# Mutating a minibinder against a soybean Bet v I/major latex protein

The starting design was a 65-residue minibinder modelled against a Bet v I/Major latex protein domain-containing protein from Glycine subgen. Soja.

Target sequence: MVLKGKMVTELGIRSPAVKFFNVFAKQLHNLQDIVDKVYDGKLHEGDWHDTGSVKSWNLTTGKVRTFKESIEAIDEQSKSISFKIFDGENSKDYKMYKVHLQVIDIEEEGGVVTIWTIEYEKLNEDVAPPYHYLDIITATTKETDAHVLKAEQ

Starting binder: MKKYEYTDYDPDDEPGVKIYFEDTPLSDEELDSAVEYFEDNKIPYIFKNEDGKPYIWIPFEAFNI

The binder's first strand lay alongside a target strand, with backbone hydrogen bonds from binder K18, Y20 and E22 to target E10, V8 and K6, respectively. Binder A34, Y37 and F38, on the first helix, rested against target helix residues Y131, H132 and L134. In a binder loop, F60 touched target L11, while F63 covered target L134, D135 and T138.

All structures and binding changes here were computed by a model, and none was measured. Each variant was built on and compared with the reference, meaning the best design up to that point. Mutations always refer to the binder.

## 1. K18→V and Y37→N

Together, K18→V and Y37→N sharply reduced predicted binding. K18 had paired with target E10 on the strand, and Y37 had lain against target Y131 and H132. Disturbing both patches may have been too much, but the variant had no reliable pose, and neither mutation was tested alone.

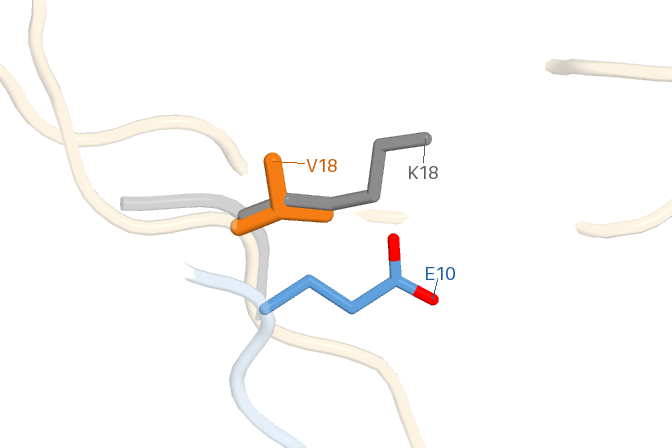
K18→V beside target E10, with the old side chain in gray, the new in orange and target residues in blue. Only one of the repeated predictions is pictured each time, with dashes for its possible hydrogen bonds; the text goes by what most predictions agree on, which may be fewer bonds.

## 2. A34→S

A34→S left predicted binding unchanged. Serine kept alanine's contact with target Y131 and added a hydrogen bond to it, while binder F38 shifted from target L134 to Y131. A small hydroxyl seemed to fit on this face of the helix, though without net benefit.

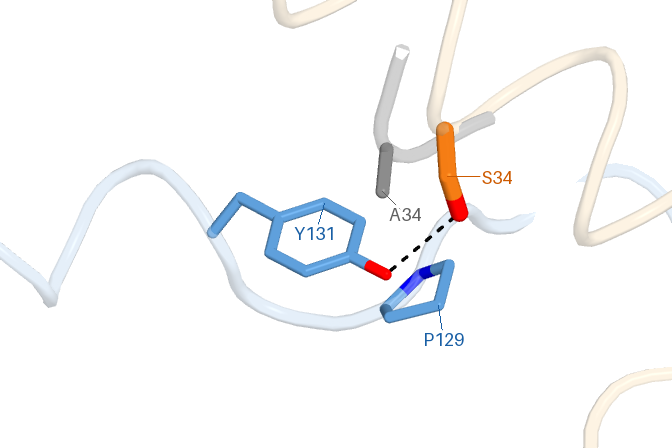
A34→S near target P129 and Y131.

## 3. E22→G

E22→G was predicted to be neutral. At the end of the paired strand, glycine lost the backbone hydrogen bond to target K6 and only grazed that residue. New contacts elsewhere, including binder F60 with target T138 and K142, may have compensated.

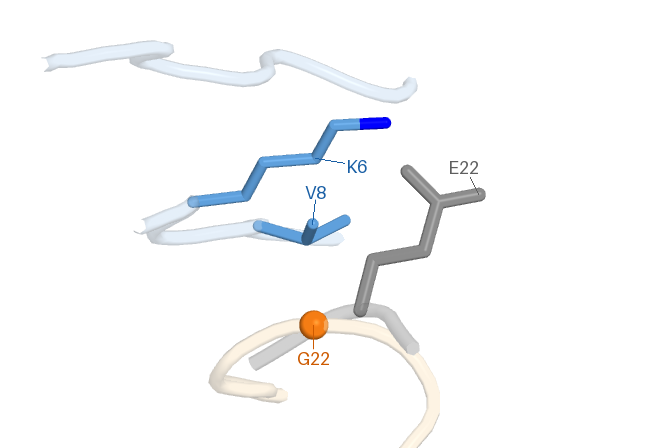
E22→G near target K6 and V8.

## 4. Y20→T and F63→S

With Y20→T and F63→S, predicted binding held steady. Threonine, which suits strands, preserved the backbone bond to target V8 but gave up tyrosine's packing on V8 and E10 and its hydrogen bond to E10. Serine left the target helix that F63 had covered. The contacts did not explain why so much could be lost so cheaply.

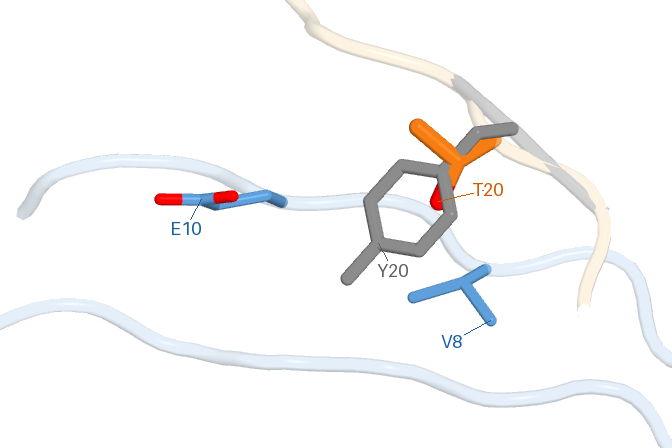
Y20→T beside target V8 and E10.

## 5. N64→D

N64→D made no appreciable difference to predicted binding. Neither side chain at this loop position touched the target consistently, so the added charge had no steady partner.

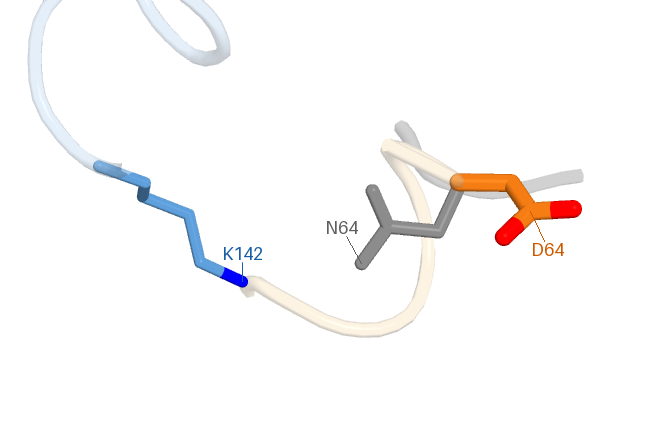
N64→D with target K142.

## 6. F38→M and F60→W

The combination of F38→M and F60→W was neutral in silico. Methionine scarcely reached target L134, on which F38 had rested. Tryptophan kept the contact with target L11 and added packing and a backbone hydrogen bond to target K142, while binder F63 lost target D135. Gains and losses may have cancelled.

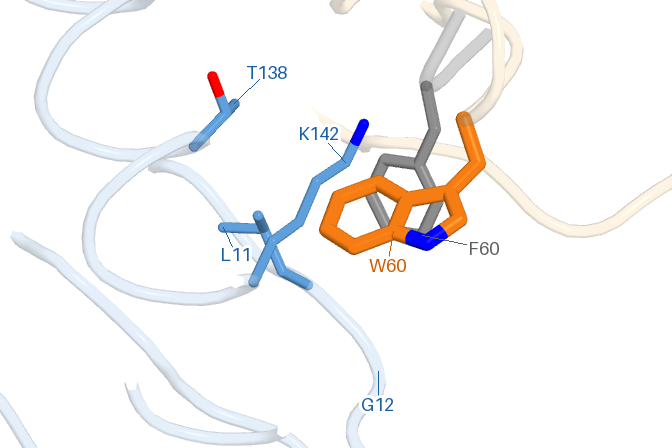
F60→W among target L11, G12, T138 and K142.

## 7. E30→D and N64→E

Predicted binding was also unchanged by E30→D with N64→E. The shorter acid at helix position 30 retained the backbone hydrogen bond with target Y131. E64 reached target K37 and formed a salt bridge, but such pairs often contribute little when exposed to water.

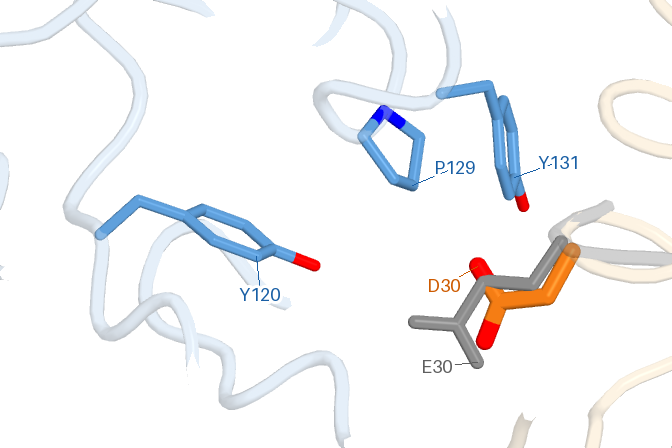
E30→D near target Y120, P129 and Y131.

## 8. F60→E

F60→E improved predicted binding. Like phenylalanine, glutamate touched target L11, but it also lay against target K142 and formed a salt bridge with it. Tryptophan had reached the same lysine in variant 6 without overall gain, suggesting that the complementary charge mattered. This variant became the reference.

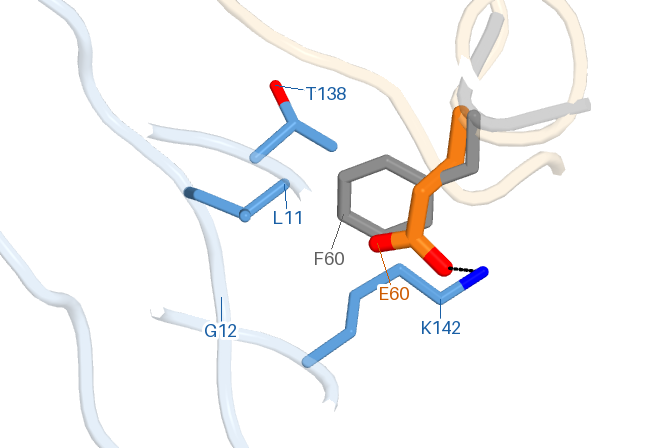
F60→E among target L11, G12, T138 and K142.

## 9. A62→S

A62→S was predicted to be neutral. This loop position made no lasting target contact before or after. Binder E60 slipped off target L11 at no evident cost, hinting that this contact was secondary.

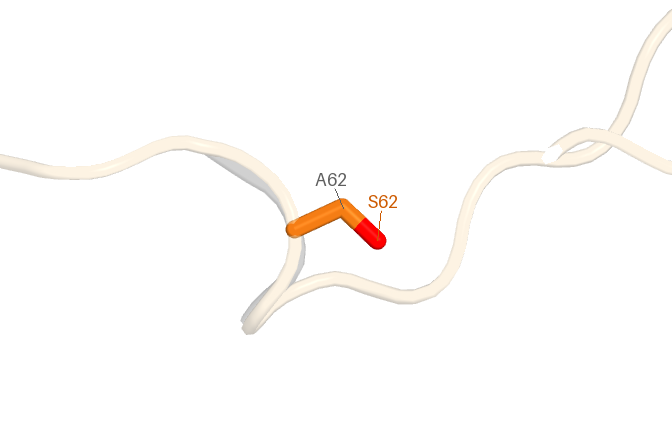
A62→S, with no target residue close enough to be drawn.

## 10. E22→Y and Y37→F

The variant carrying E22→Y and Y37→F underperformed in silico. F37 preserved the packing on target Y131 and H132, whereas Y22 traded the backbone bond and contact with target K6 for packing on V8. Hydrogen bonds from binder Y20 to target E10 and binder E30 to target Y131 also disappeared. Because glycine had lost the K6 bond harmlessly, this wider disturbance seemed the likelier cause, though neither mutation was isolated.

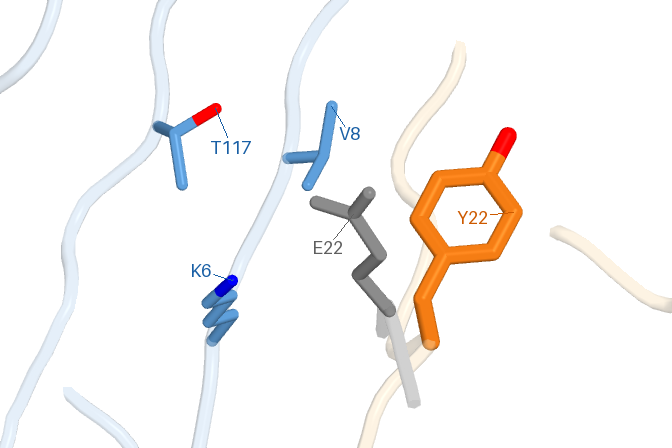
E22→Y near target K6, V8 and T117.

## 11. I19→V

After I19→V, predicted binding stayed about the same. The smaller strand residue still reached target L134 and also touched M7. Both side chains are branched and nonpolar, which probably suited these greasy neighbours equally well.

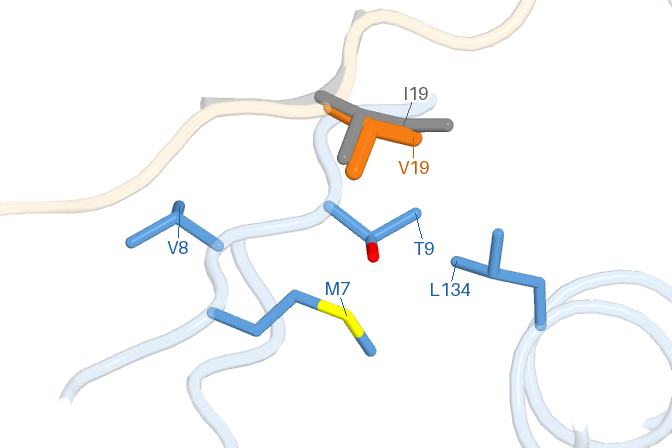
I19→V among target M7, V8, T9 and L134.

## 12. F21→I and D23→E

F21→I with D23→E was predicted to bind more weakly. Isoleucine kept target M7 and Y131 but lost P129. D23 had only brushed target K6, whereas E23 packed on target G5 and Y120, hydrogen-bonded to Y120 and formed a salt bridge with K122. However, the two hydrogen bonds lost by binder Y20 and E30 in variant 10 vanished again, as did binder E22's packing on target K6. The new contacts may have come at the expense of the overall fit.

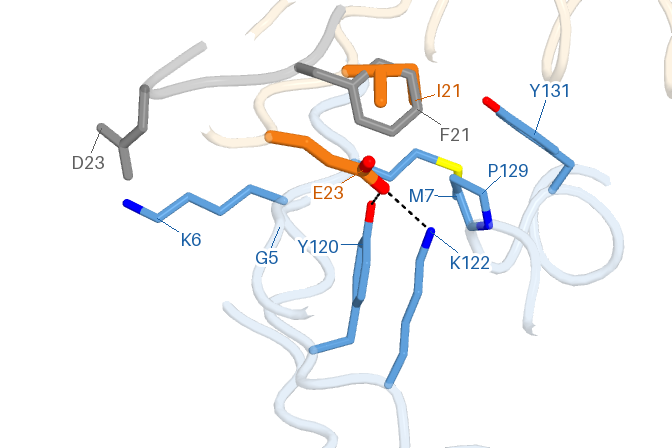
F21→I and D23→E near target M7, Y120, K122, P129 and Y131.

## 13. Y37→E

Y37→E left predicted binding essentially where it was. Glutamate stayed against target Y131 but lost H132, and binder F21 gained target Y120. An aromatic ring therefore appeared dispensable at this helix position.

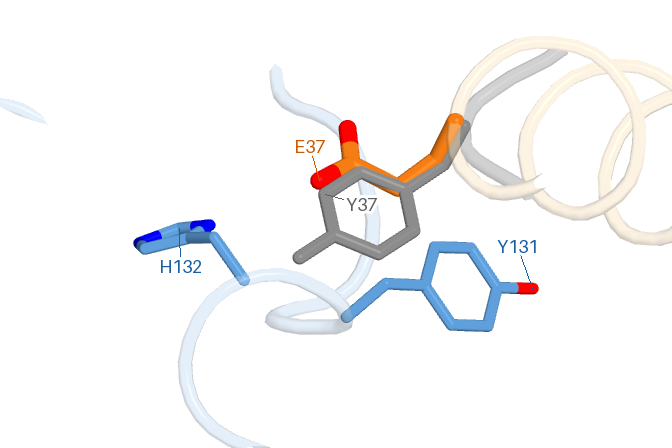
Y37→E beside target Y131 and H132.

## 14. E22→K and S33→A

Combining E22→K and S33→A was predicted to be beneficial. Lysine kept the backbone bond and packing with target K6 and extended onto V8, plausibly using its long hydrocarbon stem. Alanine, which favors helices, settled against target Y131, where serine had made only glancing contact. Binder E30 also gained target P129. Either mutation could have been responsible, and both entered the reference alongside E60.

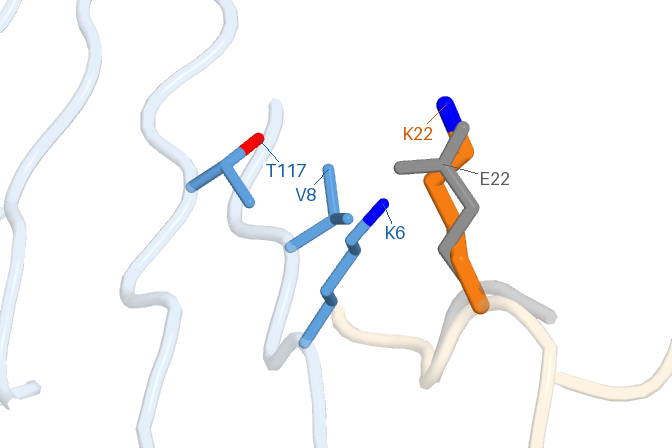
E22→K near target K6, V8 and T117.

## 15. A34→D

A34→D was predicted to be strongly deleterious. Alanine had sat directly against target Y131, and the variant yielded no trustworthy pose. Since serine had been tolerated, the likely problem was forcing a larger, charged group against the aromatic ring, where it would lose contact with water.

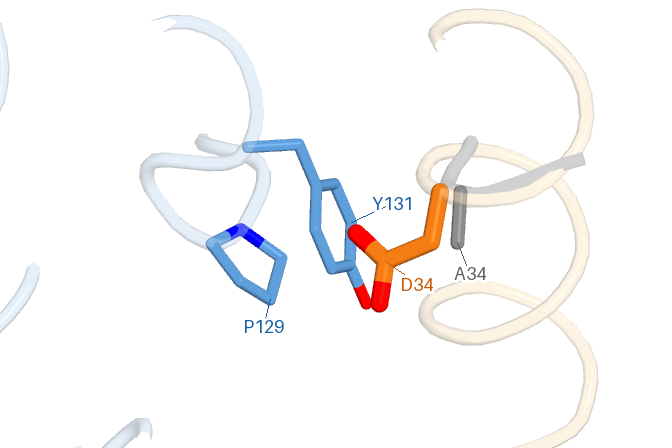
A34→D laid onto the reference pose, near target P129 and Y131.

## 16. F21→M and T24→R

The variant with F21→M and T24→R outperformed the reference in silico. Phenylalanine had touched target M7, Y120, P129 and Y131, while flexible methionine instead followed the target strand along G5, K6 and M7. T24 had hardly reached target K4, but arginine hydrogen-bonded to its backbone and packed on target V2. Extending the interface along this edge may explain the gain, although the two contributions could not be separated. Both mutations were carried forward.

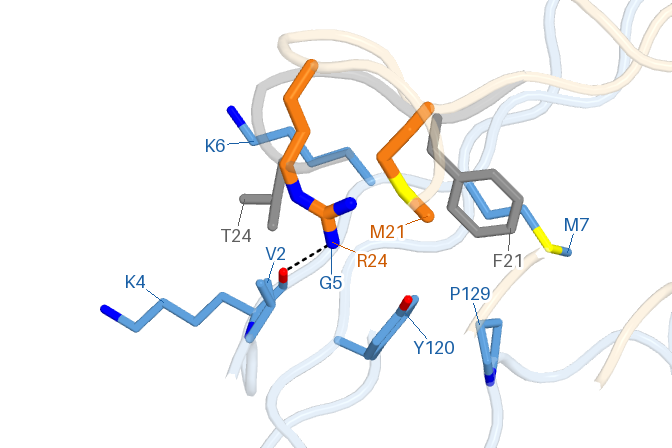
F21→M and T24→R near target V2, K4, G5, K6, M7, Y120 and P129.

## 17. R24→V and F63→P

R24→V together with F63→P reduced predicted binding. Valine still touched target V2, but its side chain could not hydrogen-bond to the K4 backbone. Proline gave up the contacts with target L134, D135 and T138. Serine had shed those without penalty in variant 4, so the missing arginine bond or proline's backbone constraint seemed more plausible causes.

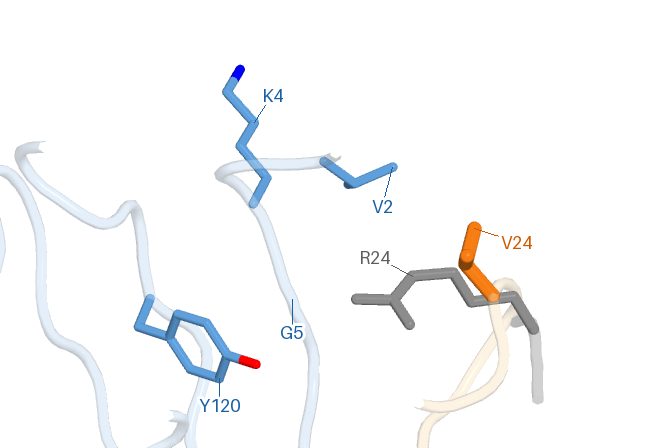
R24→V near target V2, K4, G5 and Y120.

## 18. K18→D and A33→G

With K18→D and A33→G, the binder was predicted to bind more weakly. D18 retained the backbone bond to target E10 but placed a negative charge beside it, and binder Y20 stopped packing there. Glycine, which tends to destabilize helices, nearly lost alanine's contact with target Y131. Charge repulsion and looser packing could both have contributed.

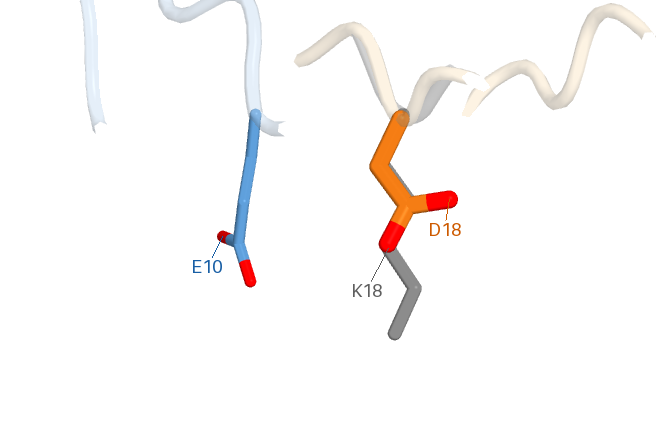
K18→D beside target E10.

## The resulting design

Variant 16 was the best overall, carrying F21→M, E22→K, T24→R, S33→A and F60→E. It had a confidently modelled interface and far better predicted binding than the starting design.

Final binder: MKKYEYTDYDPDDEPGVKIYMKDRPLSDEELDAAVEYFEDNKIPYIFKNEDGKPYIWIPEEAFNI

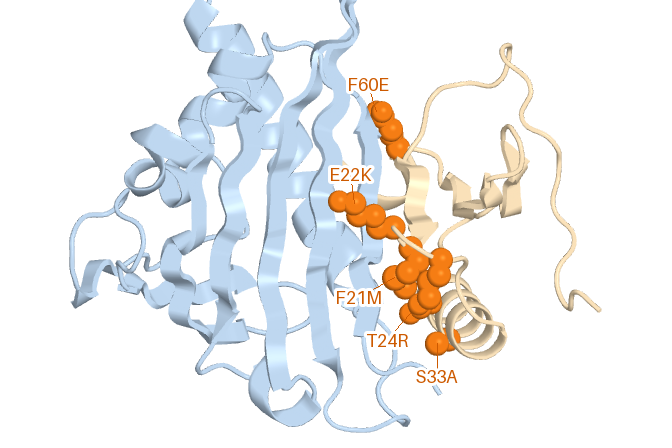
The final complex, with the target in pale blue, the binder in pale orange and side chains differing from the start as orange spheres.

## What this target wants

The predictions favored a binder that paired through positions 18, 20 and 22 with target E10, V8 and K6. Along that edge they favored lysine at 18, a branched nonpolar residue at 19, methionine at 21, lysine at 22 and arginine at 24 reaching the target K4 backbone. The evidence for 18, 21, 22 and 24 came from paired mutations.

Against target Y131, the model favored small residues: alanine at binder position 33, and alanine or serine at 34. The clearest single gain came from glutamate at binder position 60, opposite target K142. Binder Y20, Y37, F38 and F63 supplied packing, but each could be replaced in at least one variant without a predicted penalty, and changes at 62 and 64 offered nothing.

Above all, the predictions argued against aspartate at binder position 34. More tentatively, they disfavored removing the binder's lysine next to target E10, placing glycine at 33 or proline at 63, and adding contacts at the expense of the existing hydrogen bonds.